Designing a minibinder against an ArsR-type protein

The target is an HTH arsR-type domain-containing protein from Ktedonospora formicarum.

Target sequence: MDRVARQLKALVDPFRLHLLQILAQANETLCVSEIVQRCTLAQPAISCHLCILRDMGLVGVTKQGAYAYYSVKAETLAEVGPWQTRHR

Starting binder sequence: SPRIRIRDLIRMVRRGLREVAPSVPDEIIEEALSEFIEAVGGELDREIDEDEAERYAKYIILKVVMLLAEAARRAAQ

Folding the sequences together gives this model.
């Protein structure tokens, strides 16, 4: 119970959900400054939240020149075919 | 490791979303949950471990986010 609750609190975080929505709505990759421009919530350490999302497998990162670009990692949805992967 | 039923996970995710993201419409949450329930074959009493619970929670959250993005794009048209 406690571990599942902690995992959900990390996943169901109001600012990280906001970032995911920004990235999903953009339908393209965004650098940090573009993400900040779309944020309606004042939040320090946006890069830390993006790292957490990347580590959770929800956000992908691609470098183009000096900048990192972020997007929703939609293939994560394909990995969650829960009982189908066990039957294959 | 501890195990829960899929229906318990659904309750935990629904409650968490309503507590931390009250601006998300209930119909978006319920549509995402309906898609998840279909994906797991309606087996809501099946027990799952922590790794499965994390994977399923990620599925539900991404579905909510994708449905919100689609709704926002339609409103902009």
């Amino acid at each position: 119970m406690d571990r599942v609750a902690r995992q959900l609190k990390a996943l169901v975080d109001p600012f990280r959900l906001h970032l995911l929505q920004i990235l999903a709505q953009a339908n393209e990759t965004l650098c940090v400054s573009e993400i900040v421009q779309r944020c309606t919530l004042a939040q320090p350490a946006i890069s830390c939240h993006l790292c957490i999302l990347r580590d959770m497998g929800l956000v992908g990162v691609t470098k183009q020149g000096a900048y990192a670009y972020y997007s929703v990692k939609a293939e994560t949805l394909a990995e969650v075919g829960p009982w189908q992967t066990r039957h294959r | 490791s501890p195990r829960i039923r899929i229906r318990d996970l659904i309750r935990m995710v629904r409650r968490g979303l309503r507590e931390v993201a009250p601006s998300v419409p209930d119909e978006i949450i319920e549509e995402a949950l309906s898609e998840f329930i279909e994906a797991v074959g309606g087996e809501l009493d099946r027990e799952i471990d922590e790794d499965e619970a994390e994977r399923y929670a990620k599925y539900i959250i991404l579905k909510v986010v994708m449905l919100l993005a689609e709704a926002a794009r339609r409103a902009a048209q």

All structures and outcomes described here are computed predictions, plausible but not confirmed by measurement.

What does A21N/I61V do to the starting binder? The modelled interface improves. In a binder loop, A21 only grazes target L17, whereas N21 rests against target P14 and L17 and hydrogen-bonds to the backbone of target V12. In the binder's third helix, the smaller V61 keeps target L11 but gives up target V12. The better-seated loop seems the likelier source of the gain, though the replacements are not tested separately. Both are kept, and this design becomes the parent, the running best on which the next trial is built.

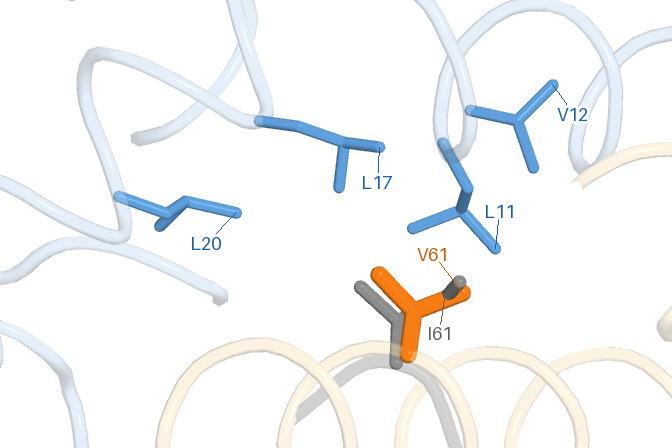
I61V beside target L11, V12, L17 and L20, with the old side chain in gray, the new one in orange and the target's residues in blue. Each close-up shows one of several predicted models, with close polar atoms joined by dashes; the description keeps to bonds found in a majority of the models.

How does the parent respond to M12I/N21V/E54D/Y59L? Predicted affinity decreases sharply. Binder V21 loses the hydrogen bond and most of the loop's packing, while I12 trades faint contacts with target V4, A5 and L8 for target M1. Binder D54 still forms a salt bridge with target R3, and L59 keeps target L77 and V80 while adding T76 and W83. New contacts from the binder's second helix to target W83 and R86 do not rescue the design. The loosened loop is one plausible cause among several, and the parent stands.

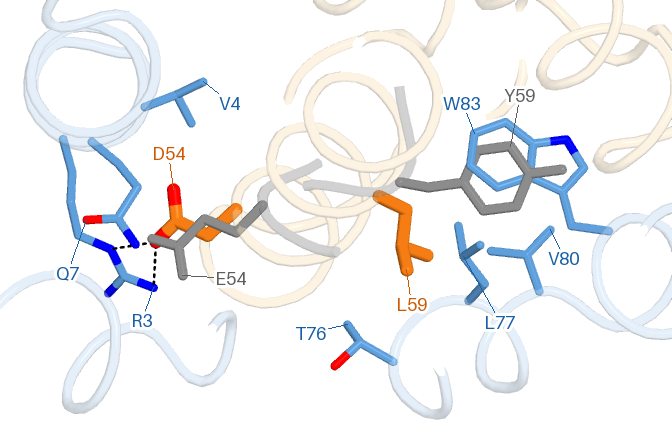
Y59L and E54D with target R3, Q7, L77, V80 and W83.

What follows from E50W/L62F, both in the third helix? The pair is predicted to be severely damaging. Binder W50 keeps target M1 and V4 but leaves R3, whose positive charge suits the original glutamate. Binder F62 retains target L58, T76 and L77 and spreads onto V72, K73 and A74, yet binder Y56 and Y59 lose target V80, and binder K63 loses target L77. The bulky rings may disturb the seating of their neighbors. Neither is kept.

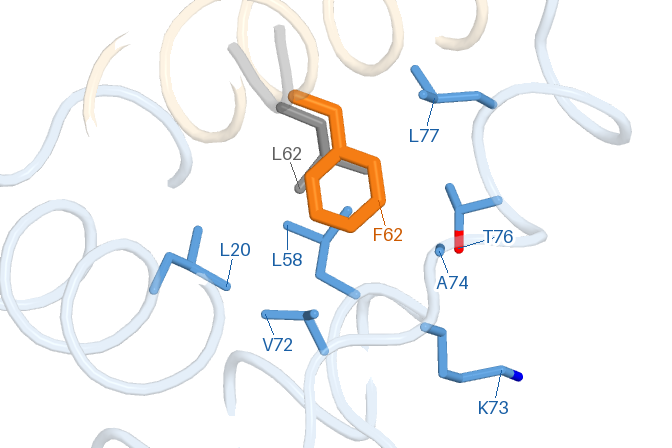
L62F among target L58, V72, K73, A74, T76 and L77.

What is the effect of N21I/R73E? The modelled interaction gets weaker, so the parent is retained. Binder N21 engages target V12, P14 and L17, and binder R73, late in the third helix, hydrogen-bonds to the backbone of target A24 and Q25. Neither new residue holds a lasting contact. Glutamate cannot donate to backbone carbonyls as arginine can, and branched isoleucine may fit the loop poorly. Either loss could explain the result.

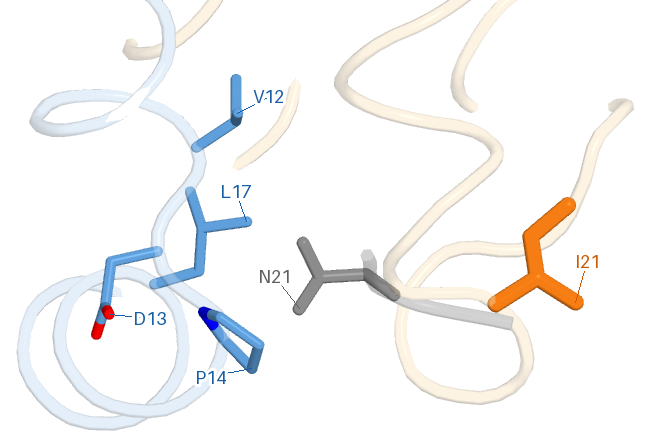
N21I near target V12, D13, P14 and L17.

How does M12L/N21A/A57I/L68M fare? It is predicted to destabilize the complex and is set aside. Binder I57 reaches target L8 and L11, more than alanine manages, while position 12 stays marginal. However, A21 reduces the loop's hold to a brush with target L17, and M68 sits more loosely on target Q21 than leucine does. These losses apparently outweigh any benefit at binder position 57.

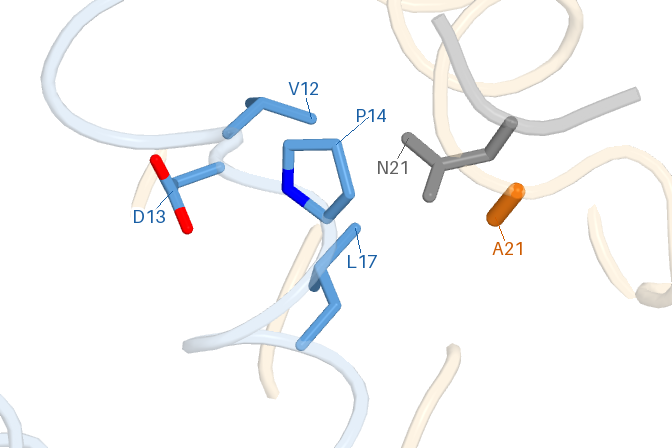
N21A alongside target V12, D13, P14 and L17.

What happens with N21P alone? It is predicted to be tolerated, with no clear gain, so N21 stays. Proline gives up the hydrogen bond to target V12 but still lies against target P14, and neighboring binder V20 picks up target L17. The hydrogen bond therefore appears dispensable when the packing is preserved. Firm contact with target P14 is what asparagine and proline share, and what alanine, valine and isoleucine lack here.

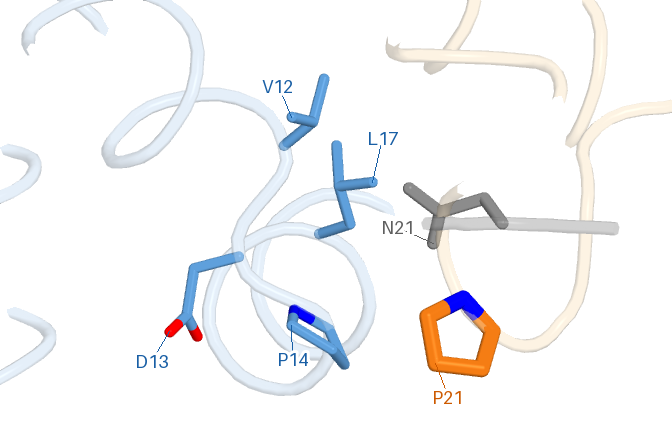
N21P with target V12, D13, P14 and L17.

Where does A39G/D49S/K58R/L68R leave the design? Predicted affinity is essentially unchanged, and the parent remains. Binder R58 keeps target L11 and L58 but loses lysine's packing and backbone hydrogen bond with target M56. Binder R68 meets target Q21 as leucine does, position 39 stays at the fringe, and position 49 has no stable contact in either form. Arginine's hydrocarbon stem can probably supply much of the packing at 58 and 68.

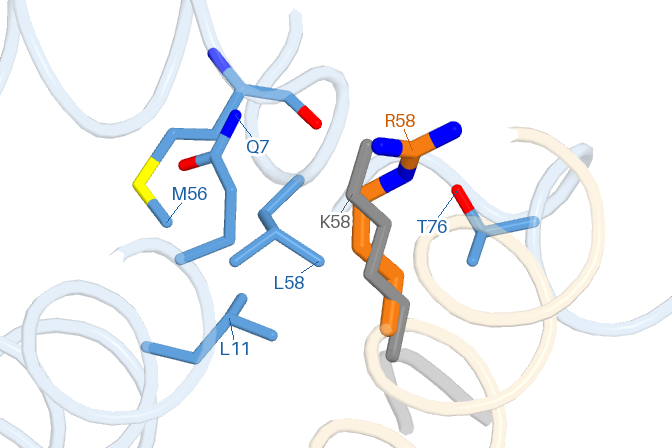
K58R beside target Q7, L11, M56, L58 and T76.

What comes of N21S/L68V? The modelled interface deteriorates. Binder S21 loses target V12 and P14 and only skims L17, while binder V68 scarcely reaches target Q21. Both side chains seem too short to maintain their predecessors' packing. The binder's second helix gains target P82, but binder Y56 loses target V80. The pair is discarded.

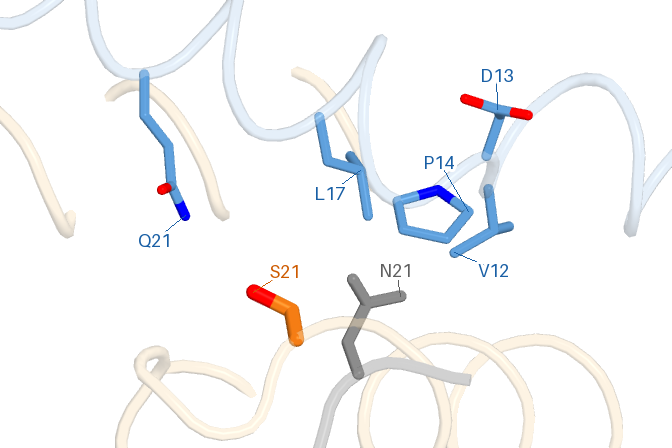
N21S near target V12, P14, L17 and Q21.

How does Y56W compare with the parent? The modelled interaction is about as strong as before. On the third helix, tyrosine lies against target V80, whereas tryptophan meets target W83, and binder Y59 adds target G81. This looks like an even exchange of nonpolar contacts, and Y56 is retained.

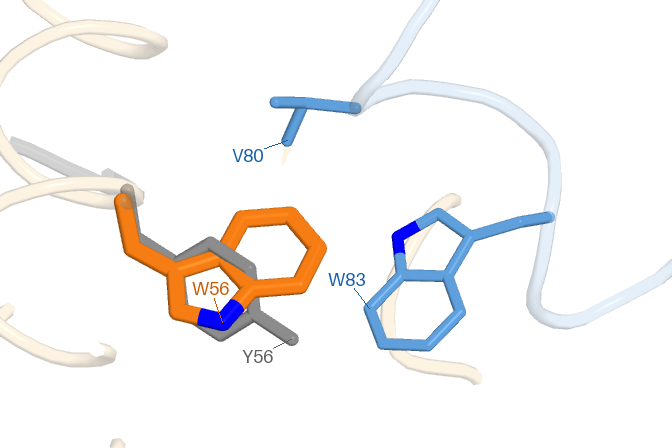
Y56W with target V80 and W83.

What does L9D/K63Q/V65I/L68I do? It is predicted to be highly damaging and is not carried forward. In the parent, binder L9 lightly touches target V4, and binder K63, V65 and L68 meet target L77, L20 and Q21, respectively. The variant cannot be placed reliably on the target, so there are no new contacts to explain the result. A charge at a nonpolar position in the first helix could unsettle the binder's fold, but that is conjecture.

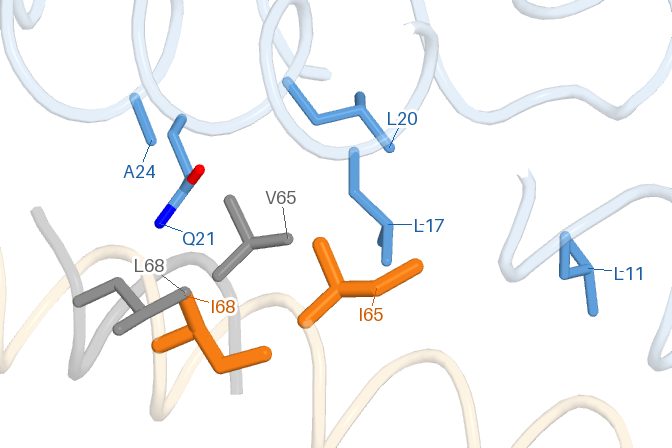
V65I and L68I with target L11, L17, L20, Q21 and A24.

What is the result of E54I on its own? Predicted affinity increases, and I54 joins the parent. Glutamate at this third-helix position touches target R3 and Q7 and forms a salt bridge with R3. Isoleucine sacrifices the bridge but keeps both neighbors and adds target V4, while farther along the helix binder M66 gains target V72. An exposed salt bridge competes with water, so covering a nonpolar side chain may well be worth more here.

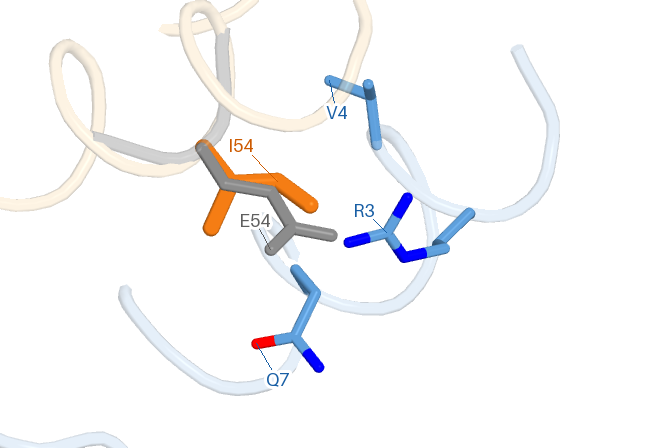
E54I beside target R3, V4 and Q7.

How does this parent take V20E/A57M/V65A/A75S? The combination is predicted to be advantageous, and all four replacements are carried forward. Where binder A57 hardly reaches target L11, the long, flexible M57 extends across target V4, Q7, L8 and L11, a mostly nonpolar helical face. Binder E20 keeps target V12 but loses P14, A65 still meets target L20, and position 75 stays out of contact. Elsewhere, the shifts include binder M12 settling onto target L8 and binder L62 leaving target L58. Methionine offers the most persuasive explanation, although no trial isolates it.

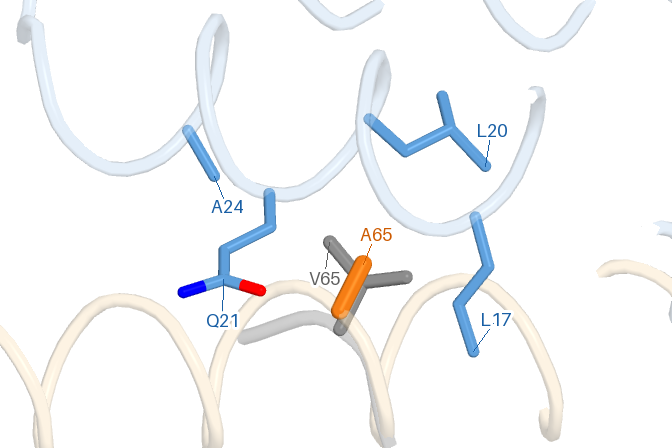
V65A among target L17, L20, Q21 and A24.

What happens with I4L/L17G? The modelled interaction gets much weaker, and the parent is kept. Binder L4 touches target M1 just as isoleucine does, but G17, in the first helix, loses leucine's contact with target V12. The binder shifts position, its M12 and V13 leave target L8, and its P2 leaves target M1. Glycine removes a nonpolar side chain and also tends to loosen helices, making it the likelier cause.

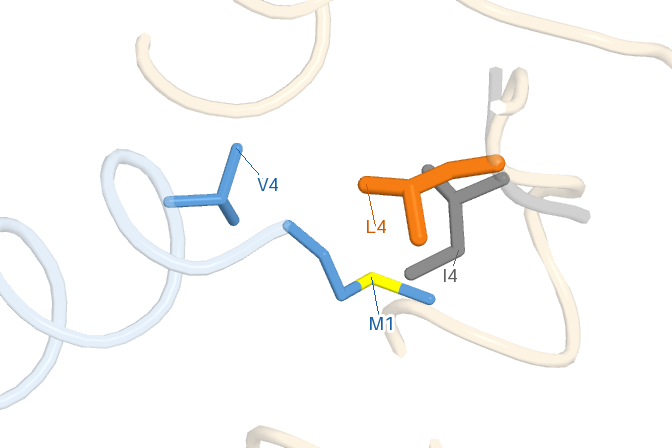
I4L near target M1 and V4.

What is the effect of F36W/D51N/L62R/A65S? These replacements are predicted to destabilize the complex, and none is adopted. Binder W36 loses phenylalanine's contact with target V80, and N51 turns a salt bridge with target R3 into a hydrogen bond. Binder R62 keeps target V72 and pairs with E75, but abandons T76 and L77. Binder S65 stays on target L20, bringing a hydroxyl to a nonpolar neighbor. The new charge pair seems insufficient to repay the combined losses.

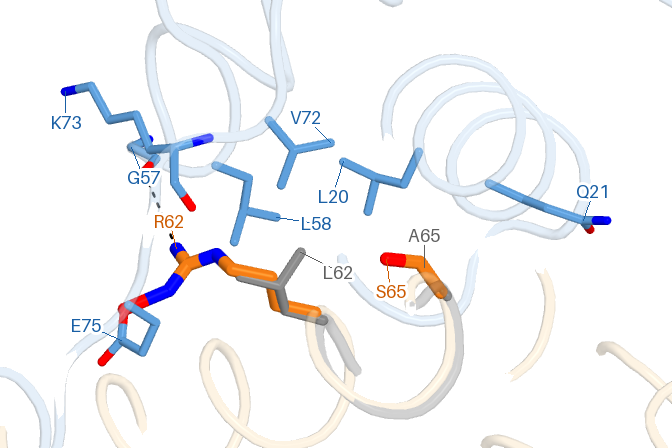
L62R and A65S with target L20, Q21, L58, V72 and E75.

How does E20R/E50W/V64L/A69T turn out? Predicted affinity decreases, leaving the parent in place. Binder R20 adds target P14 and a salt bridge with D13, T69 adds a hydrogen bond to the backbone of target Q21, and L64 keeps target L17. Against this, W50 forfeits glutamate's salt bridge with target R3 and its hydrogen bond to the backbone of target M1, and binder P2 and I4 also let go of that methionine. Both trials containing E50W fare poorly, which suggests that glutamate helps organize this end of the interface, though other replacements accompany it each time.

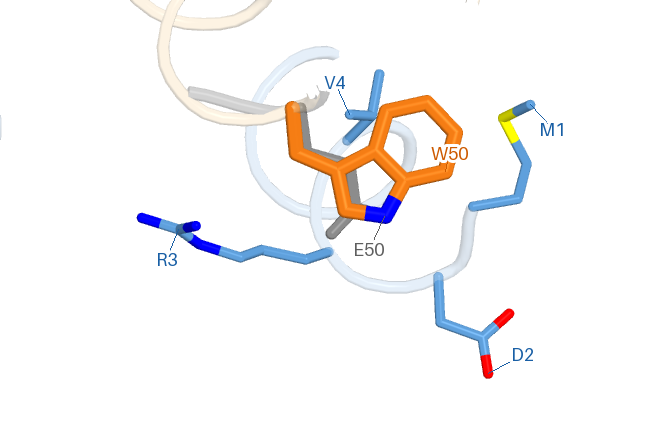
E50W beside target M1, D2, R3 and V4.

What does A72H change? It is predicted to be tolerated but brings no clear advantage, so A72 stays. Near the end of the third helix, alanine just brushes target Q21 and Q25, whereas histidine rests on Q25 and hydrogen-bonds to it. Binder R55 meanwhile loses target E79. The changes may cancel, or a hydrogen bond at the rim may simply add little.

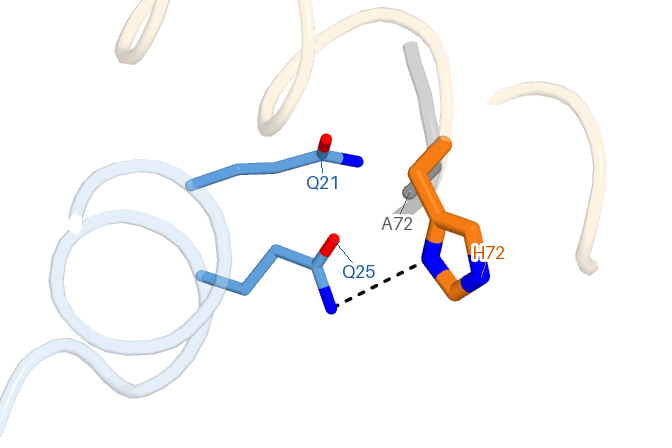
A72H with target Q21 and Q25.

What follows from E20P/N21S/I54E/A65V? The modelled interface deteriorates, and the parent stands. Binder P20 and V65 keep their partners, target V12 and L20. Binder S21, however, loses the loop's hydrogen bond and retains only a faint touch on target P14. Binder E54 replaces isoleucine's packing on target R3 with a salt bridge and hydrogen-bonds to target Q7. The result agrees with the earlier trials of N21S and E54I, although the cost cannot be divided among the four replacements.

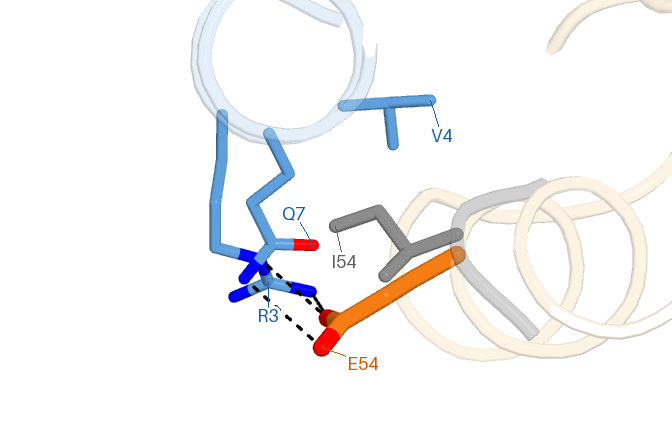
I54E near target R3, V4 and Q7.

The best design overall carries V20E/A21N/E54I/A57M/I61V/V65A/A75S. Its modelled interface is greatly improved over the starting one and is predicted with confidence.

Final binder sequence: SPRIRIRDLIRMVRRGLREENPSVPDEIIEEALSEFIEAVGGELDREIDEDEAIRYMKYIVLKVAMLLAEAARRSAQ

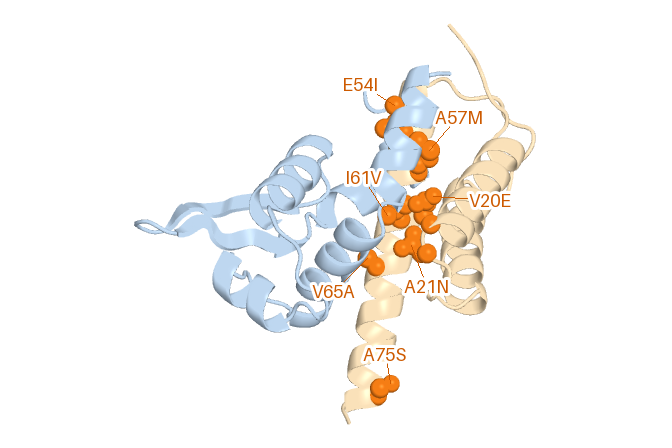
The whole final complex, with the target in pale blue, the binder in pale orange and the side chains that differ from the start as orange spheres.

The predictions favor a binder that lays its third helix across the target's nonpolar surfaces. At binder position 54 they prefer isoleucine to glutamate beside target R3 and Q7, the only gain traced to a single replacement. Combined trials point to a long nonpolar side chain such as methionine at 57, spanning target V4, Q7, L8 and L11, and to leucine at 62, against target V72, T76 and L77. Small residues suffice at binder 61 and 65, facing target L11 and L20. Outside that helix, the predictions favor keeping binder L17 on target V12, with asparagine or proline at 21 against target P14.

The polar contacts that appear worth preserving lie at the ends of the third helix, where binder E50 meets target M1 and R3 and binder R73 meets the backbone of target A24 and Q25. Binder positions 56, 58 and 72 allow some latitude. On the evidence of combined replacements, the choices to avoid in the binder are glycine at 17, alanine, serine, valine or isoleucine at 21, tryptophan at 50, phenylalanine or arginine at 62, and glutamate at 73. Added salt bridges and hydrogen bonds are not reliably predicted to help, especially when existing packing is lost along the way.